Tuning an antibody Fv against a plant phosphatase-domain protein

The target is a tyrosine-specific protein phosphatase domain-containing protein from rosids, possibly just one domain of it: MSCFSGMNYTLITDNLIVGSQPQKPEDIDHLKQEEKVAYILNLQQDNDIEYWGIDLQPIIKRCRQLGIHHMRTPARDFDPDSLRNILPKAVSSLEWAIAEGKGRVYVHCTAGLGRAPAVAIAYMFWFCGMNVSILHCIIHFL

The starting Fv is: VH: QVQLQESGPGLVAPSQSLSITCTVSGFSLTSNSINWVRQPPGKGLEWLGMISLKGRTEYNSALKSRLSISKDNSKSQVFLKMNSLHTDDTARYYCARVNNLRWGYWGQGTTLTVSS VL: DIVLTQSPASLSASVGETVTITCRASGNLNGLVAWYQQKQGKSPQLLVYYVSNLGDGVPSRFSGSGSGTQYSLKINSLQPDDFGSYYCQHAGPYYTTFGGGTKLEIK

Predicted structure:
């Protein structure tokens, strides 16, 4: 597990990172330069971002400047049905980004301990052939 | 520089209504969410509700029917209103700023006594 | 609604000791946990957010840990200024709740 300026994250596979919300544009510089991130998948709803006072536009602008593709598949926190509804799109976005191969994918929610690990598990189960027991152990380690 | 200050009536009779104002400085209410919390004498903290930077409100489910939170961005003021007061509503009332994924700044609080 | 249960409700310890306060939740908190110190007559002060991140200016002798439904605040080398009340918190865009508090008294 790695930490930068209050942003916590873990490398799950060589191409997939699960983590917490970037707070400012400098966090994007770090993800690009130190972690070789080329894609961000943001699972937060607007209500999450607004509540916590994160200004998303400078973050998106910095992503654009650095060639990072910023994607959103919002799901309500602590709501399994909401998460289930966006899973096909979220997992498809992950597969597309990994297949394109320009760099790592950073999947995040607010704390990086709920919605984002769940999407990573679903992706690895569907496309990487990992069984549920192994995936559960990997995510528990987060 | 960042400051929150609560002001209210101090003493109110049962069954009446309360209005407490949180006046903020050093930051904008268009960029920050505000939470309200109360603390009865000698007791713990109880969340009352919040207003987001875009004006969305959420309330403690047990108190929702009696609470209303609003704000005036241009005056840098957030308002907590509570109807049908009981003596159990006697408490110190706080507002707190949420920014950068934390509640880093709280007001000093203002005391409300509900008594005949 | 999620309920946070703090333990102990009160404790006494000597200067220089290490103490641990726990917060147990009725449901998974996904790491959205903060800890506050409140001295008598004062507003709560942030100690820890997101389980283990220290608030600004908070000494490193404070630390947070935990996952899922169980979280802890540890205070190493207690100082006279550490007595007061401590609260855990779960916060989010739809709901916030606090633990019942722990009173820490210095022997």
């Amino acid at each position: 597990m790695s930490c930068f300026s209050g942003m916590n994250y873990t490398l799950i596979t060589d191409n997939l990172i699960v983590g917490s919300q970037p707070q400012k544009p400098e966090d994007i510089d770090h993800l690009k330069q130190e972690e070789k991130v080329a894609y961000i998948l943001n699972l937060q709803q607007d209500n999450d971002i607004e509540y916590w006072g994160i200004d998303l536009q400078p973050i998106i602008k910095r992503c654009r400047q650095l060639g990072i593709h910023h994607m959103r598949t919002p799901a309500r926190d602590f709501d399994p049905d909401s998460l289930r509804n966006i899973l096909p799109k979220a997992v498809s976005s992950l597969e597309w980004a990994i297949a394109e191969g320009k760099g790592r994918v950073y999947v995040h929610c607010t704390a990086g301990l709920g919605r984002a690990p769940a999407v990573a598990i679903a992706y690895m189960f569907w496309f990487c052939g990992m069984n549920v027991s192994i995936l559960h152990c990997i995510i528990h380690f987060l | 520089q960042v400051q929150l200050q609560e002001s209210g009536p101090g003493l109110v009779a049962p069954s009446q209504s309360l209005s407490i104002t949180c006046t903020v400085s050093g930051f904008s209410l268009t960029s920050n969410s505000i939470n309200w919390v109360r603390q009865p004498p000698g007791k713990g903290l109880e969340w009352l509700g919040m207003i987001s930077l875009k004006g969305r409100t959420e309330y403690n489910s047990a108190l929702k029917s009696r609470l209303s939170i609003s704000k005036d961005n241009s005056k840098s003021q957030v308002f907590l209103k509570m109807n049908s007061l009981h003596t159990d509503d006697t408490a110190r009332y706080y507002c707190a700023r949420v920014n950068n994924l934390r509640w880093g700044y709280w007001g000093q609080g203002t005391t409300l006594t509900v008594s005949s | 609604d999620i309920v946070l249960t703090q333990s102990p409700a009160s404790l006494s310890a000597s200067v220089g000791e290490t103490v641990t306060i726990t917060c147990r939740a009725s449901g998974n908190l996904n790491g959205l946990v903060a800890w506050y110190q409140q001295k008598q007559g004062k507003s709560p002060q942030l100690l820890v957010y997101y389980v283990s991140n220290l608030g600004d200016g908070v000494p490193s002798r404070f630390s947070g840990s935990g996952s899922g439904t169980q979280y802890s605040l540890k205070i190493n080398s207690l100082q006279p200024d550490d007595f007061g009340s401590y609260y855990c918190q779960h916060a989010g865009p739809y709901y916030t709740t606090f633990g019942g508090g722990t009173k820490l008294e210095i022997k």

H: and L: mark the binder's heavy and light chains, each numbered sequentially, and unprefixed residues belong to the target. The heavy chain gathers around a helical stretch carrying N47, E50, Y51 and W52. The light chain shares that stretch and reaches the loops bearing F78, T110 and A111. All structures and outcomes here are computed rather than measured, so real binding may differ.

Round 1 tries L:L32F, replacing a CDR-L1 leucine that rests against F78 and A111. The variant is predicted to perform far worse than the starting design, which remains the running best. No reliable pose emerges. A rigid phenyl ring may be too bulky for the space between these target loops.

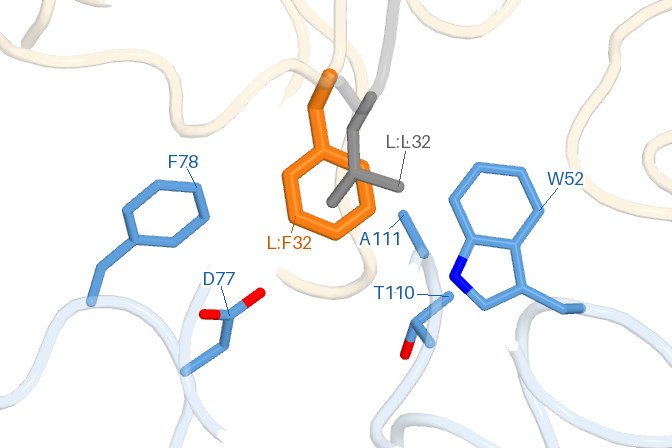
L:L32F with the old side chain gray, the new one orange, and target residues including F78, T110 and A111 blue. Throughout, dashed lines are the polar contacts of just the one model drawn; only those that persist from model to model count as bonds in the text.

Round 2 is L:G92T, at a CDR-L3 glycine that only grazes Y51 and W52. The change increases predicted affinity and is carried forward. The threonine lies against F78, and L:N30 gains a hydrogen bond to D77, while H:S33 loses its bond to the E50 backbone and L:L32 leaves A111. Covering more of the F78 ring probably outweighs those losses, and replacing glycine may also steady the loop.

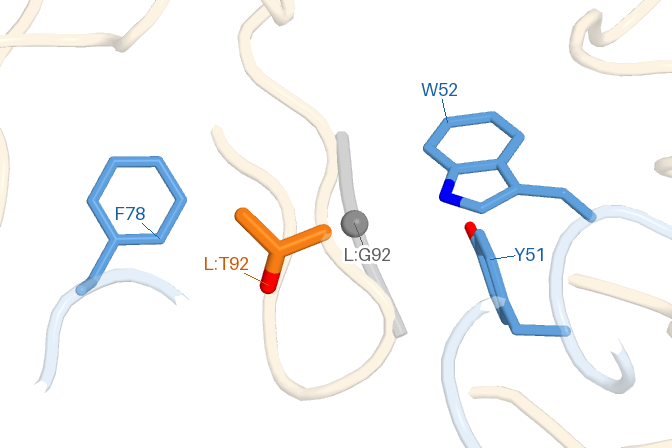
L:G92T beside Y51, W52 and F78.

Round 3 makes H:N35S in CDR-H1, where the asparagine hydrogen-bonds to Y51. Modelled binding deteriorates sharply versus the running best, so asparagine stays. The variant cannot be placed with confidence, but serine is plausibly too short to reach the tyrosine.

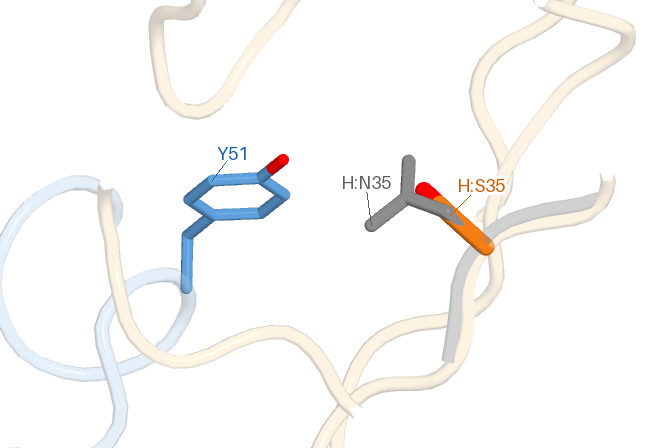
H:N35S laid onto the earlier pose, with Y51.

Round 4 tests H:R56Y, at a CDR-H2 arginine that leans on N47. This variant is expected to do far worse against the target and is dropped. There is no dependable pose to inspect. A stiff ring may not fit where the flexible arginine does, and losing a positive charge near an acidic stretch could also matter.

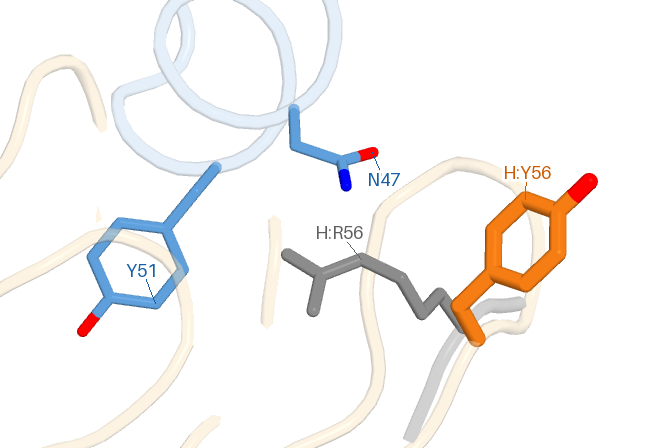
H:R56Y overlaid on the earlier pose, with N47 and Y51.

Round 5 brings L:P93L to CDR-L3, where the proline touches N47, D48 and Y51. The substitution leaves predicted affinity about the same, and proline is retained. Leucine keeps N47 and Y51 but gives up D48. The H:R56 contact with N47 and the L:N30 bond to D77 also go, suggesting that these contacts are dispensable or that the larger side chain compensates.

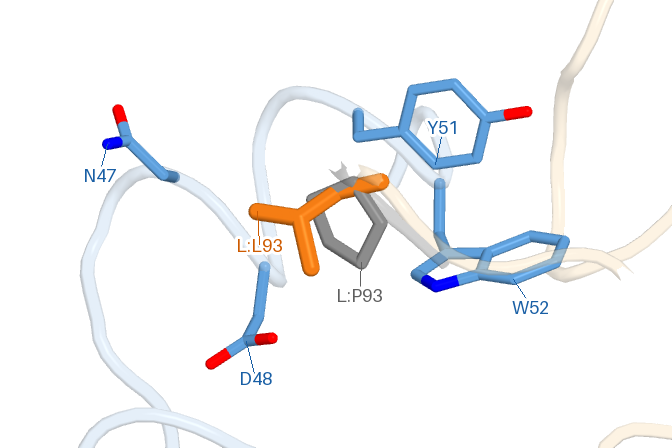
L:P93L among N47, D48, Y51 and W52.

Round 6 is H:L53K, at a CDR-H2 leucine lying against E50. Computed binding falls far below the running best, and the lysine is discarded. No trustworthy pose explains why. Lysine beside glutamate looks attractive, but H:K54 already forms a salt bridge with E50, so a second positive charge might add mostly repulsion and a cost for shedding water.

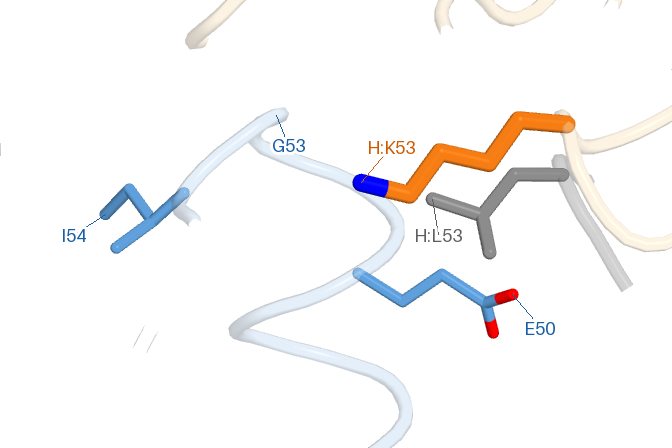
H:L53K near E50, G53 and I54.

Round 7 tries H:N100L in CDR-H3. The asparagine sits against Q23 and hydrogen-bonds to it, while its backbone pairs with that of W52. The variant performs far worse in the prediction and is set aside. Its placement is uncertain, but leucine cannot make the amide's hydrogen bonds and probably suits this polar spot poorly.

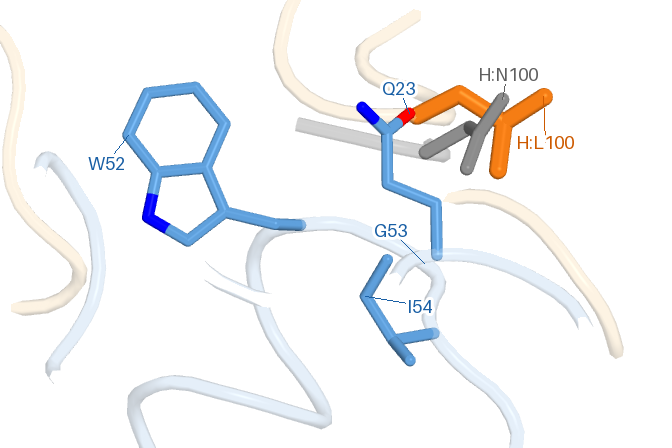
H:N100L with Q23, W52, G53 and I54.

Round 8 makes H:N100G, removing the same side chain from its place against Q23. This change greatly decreases expected affinity, so asparagine remains. Glycine keeps the backbone bond to W52 but loses Q23, and neighbouring H:L101 loses Q23, I54 and its own backbone bond to W52. Together with round 7, this suggests that asparagine both suits the polar surroundings and helps hold the loop in shape.

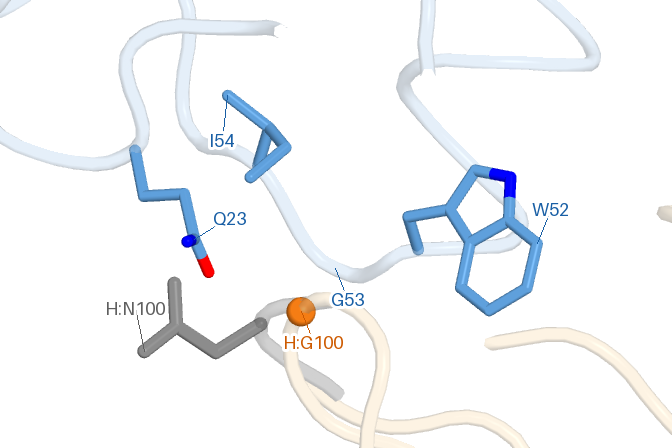
H:N100G with Q23, W52, G53 and I54.

Round 9 tests H:V98M, at a CDR-H3 valine nestled against Y51 and W52. Predicted binding deteriorates badly versus the running best, and valine stays. No convincing complex results. The likeliest reading is that the space beside the two rings fits a compact side chain and cannot take the longer methionine.

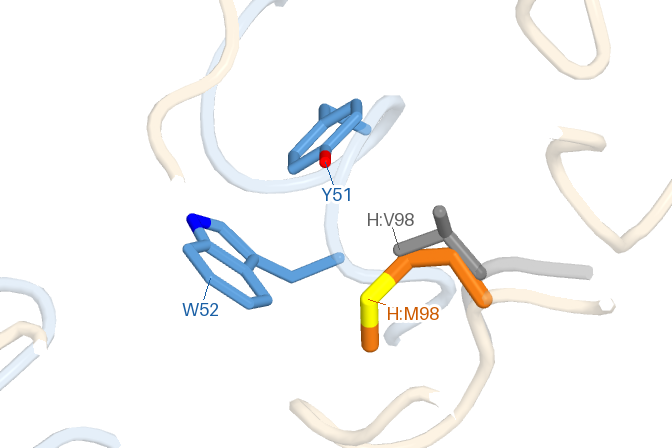
H:V98M beside Y51 and W52.

Round 10 is H:N35Q, lengthening the asparagine that bonds to Y51 by one methylene. Against the target, the variant is predicted to fare far worse, and it is not kept. Glutamine still hydrogen-bonds to Y51 and now presses against it too, while H:S33 loses its packing there. The contacts alone do not explain so large a drop, though the serine and glutamine results together point to a strict size requirement.

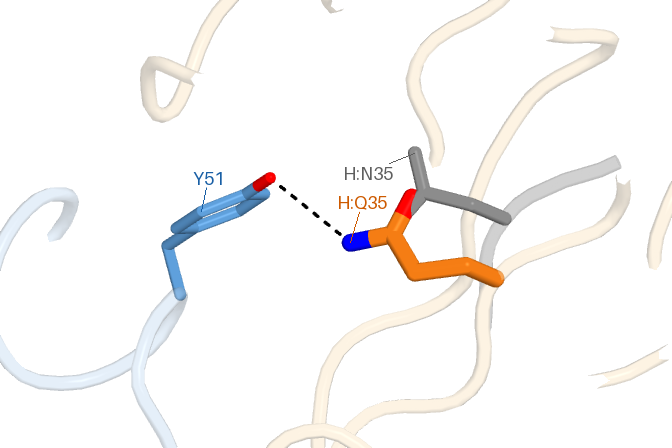
H:N35Q next to Y51.

Round 11 introduces H:N99H, at a CDR-H3 asparagine that just brushes W52 and G53. The substitution raises computed affinity and joins L:G92T in the running best. Histidine hydrogen-bonds to the G53 backbone, and L:Y94 gains a bond to R76. The ring probably offers a polar atom at a reach or angle that asparagine does not, putting an underused position to work.

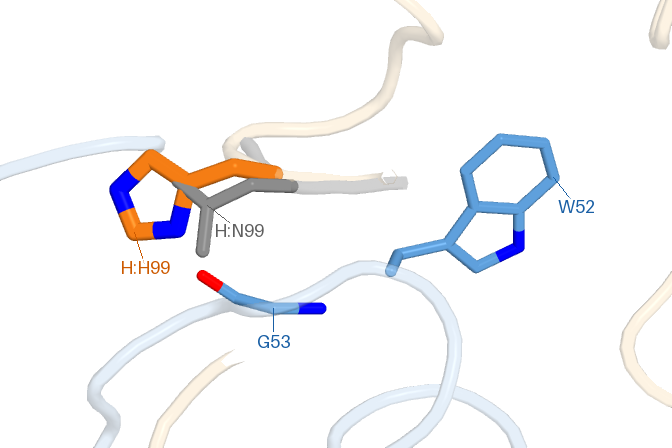
H:N99H alongside W52 and G53.

Round 12 makes L:Y50E in CDR-L2, where the tyrosine lies across W52, T110 and A111. Modelled binding drops steeply, so tyrosine is kept. The variant has no well-defined pose. Glutamate presumably removes a broad packing surface while putting a charge against a largely nonpolar patch.

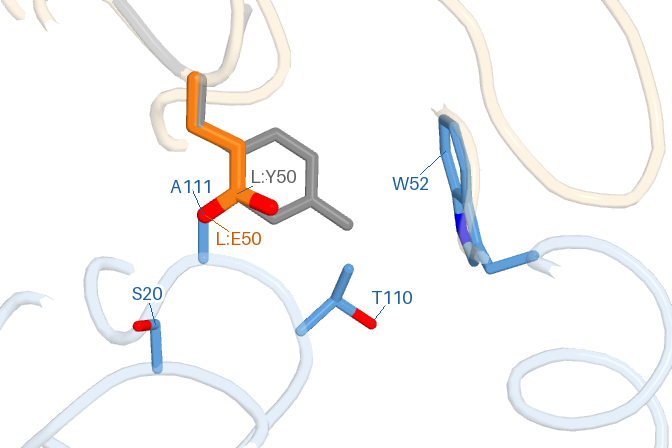
L:Y50E laid onto the earlier pose, with S20, W52, T110 and A111.

Round 13 tries H:L101S. This CDR-H3 leucine contacts Q21, Q23, W52 and I54, and its backbone bonds to that of W52. The variant is predicted to outperform the running best and takes its place. Serine gives up the packing but keeps the backbone bond and adds a hydrogen bond to Q21. H:N100 gains a backbone bond with G53, while H:S33 loses its hold on Y51. A small polar residue may suit the glutamines better and let the loop settle against the target's backbone.

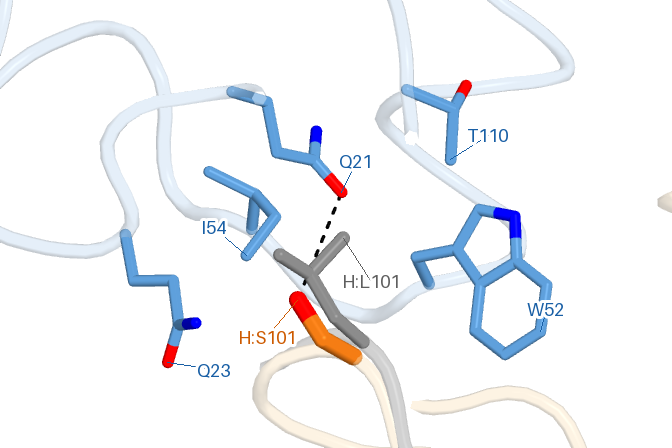
H:L101S with Q21, Q23, W52 and I54.

Round 14 is H:L53S, returning to the leucine that rests on E50. The change hardly alters predicted affinity and is not carried forward. Serine scarcely reaches E50, and both the H:K54 salt bridge and the H:N100 bond to G53 disappear. In exchange, H:S52 meets E50 and H:S33 regains Y51. These shifts seem to cancel, so the trouble in round 6 more likely comes from adding lysine than from removing leucine.

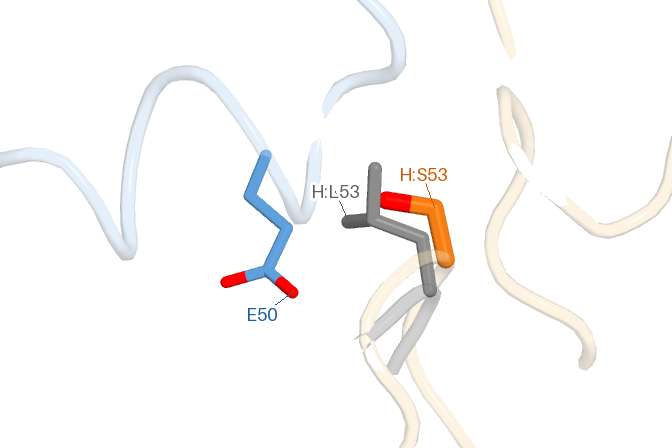
H:L53S beside E50.

Round 15 tests H:V98D, again at the valine touching Y51 and W52. Expected binding deteriorates severely, and the running best stands. The Fv adopts a different pose, with the aspartate only skimming N15. Burying a carboxylate against two aromatic rings is probably too costly for the original arrangement to survive.

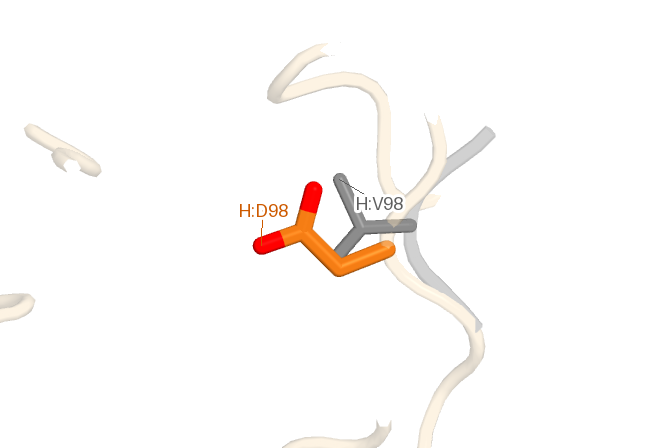
H:V98D with the old binder laid onto the new pose and no target residue close enough to draw.

The overall best carries L:G92T, H:N99H and H:L101S, and is predicted to bind far better than the start, with a confidently modelled interface: VH: QVQLQESGPGLVAPSQSLSITCTVSGFSLTSNSINWVRQPPGKGLEWLGMISLKGRTEYNSALKSRLSISKDNSKSQVFLKMNSLHTDDTARYYCARVHNSRWGYWGQGTTLTVSS VL: DIVLTQSPASLSASVGETVTITCRASGNLNGLVAWYQQKQGKSPQLLVYYVSNLGDGVPSRFSGSGSGTQYSLKINSLQPDDFGSYYCQHATPYYTTFGGGTKLEIK

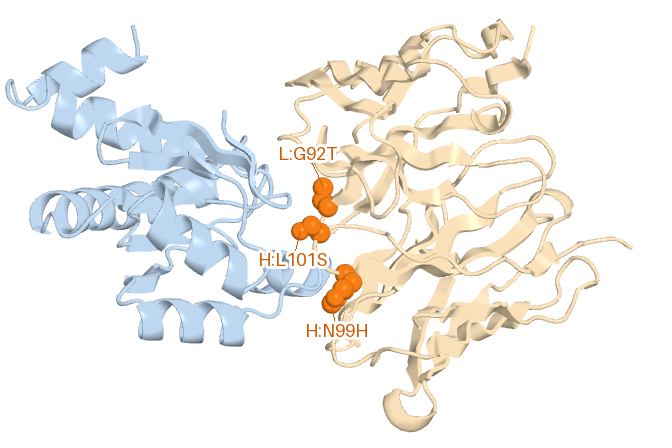
The final complex, with the target pale blue, the binder pale orange and the side chains that differ from the start as orange spheres.

For this target, the predictions favor a close fit around Y51 and W52. That means a compact hydrophobic residue at H:V98 and an amide of just the length of H:N35, supported by the untested H:M50 and H:W103. On the light chain, they favor an aromatic at L:Y50 over W52, T110 and A111, and modest side chains at L:L32 and L:T92 against F78.

Along CDR-H3, they favor polar residues at H:H99, H:N100 and H:S101, with backbone pairing to W52 and G53 and a hydrogen bond to Q21. Neither the H:H99 bond to G53 nor the H:N100 bond to Q23 appears in the final model, so loop shape may matter more than either bond.

H:L53 tolerates serine and L:P93 tolerates leucine, without predicted gain. The predictions argue against extra bulk at H:V98 or L:L32, acidic residues at H:V98 or L:Y50, resizing H:N35, leucine or glycine at H:N100, tyrosine at H:R56, and lysine at H:L53, however inviting nearby E50 looks.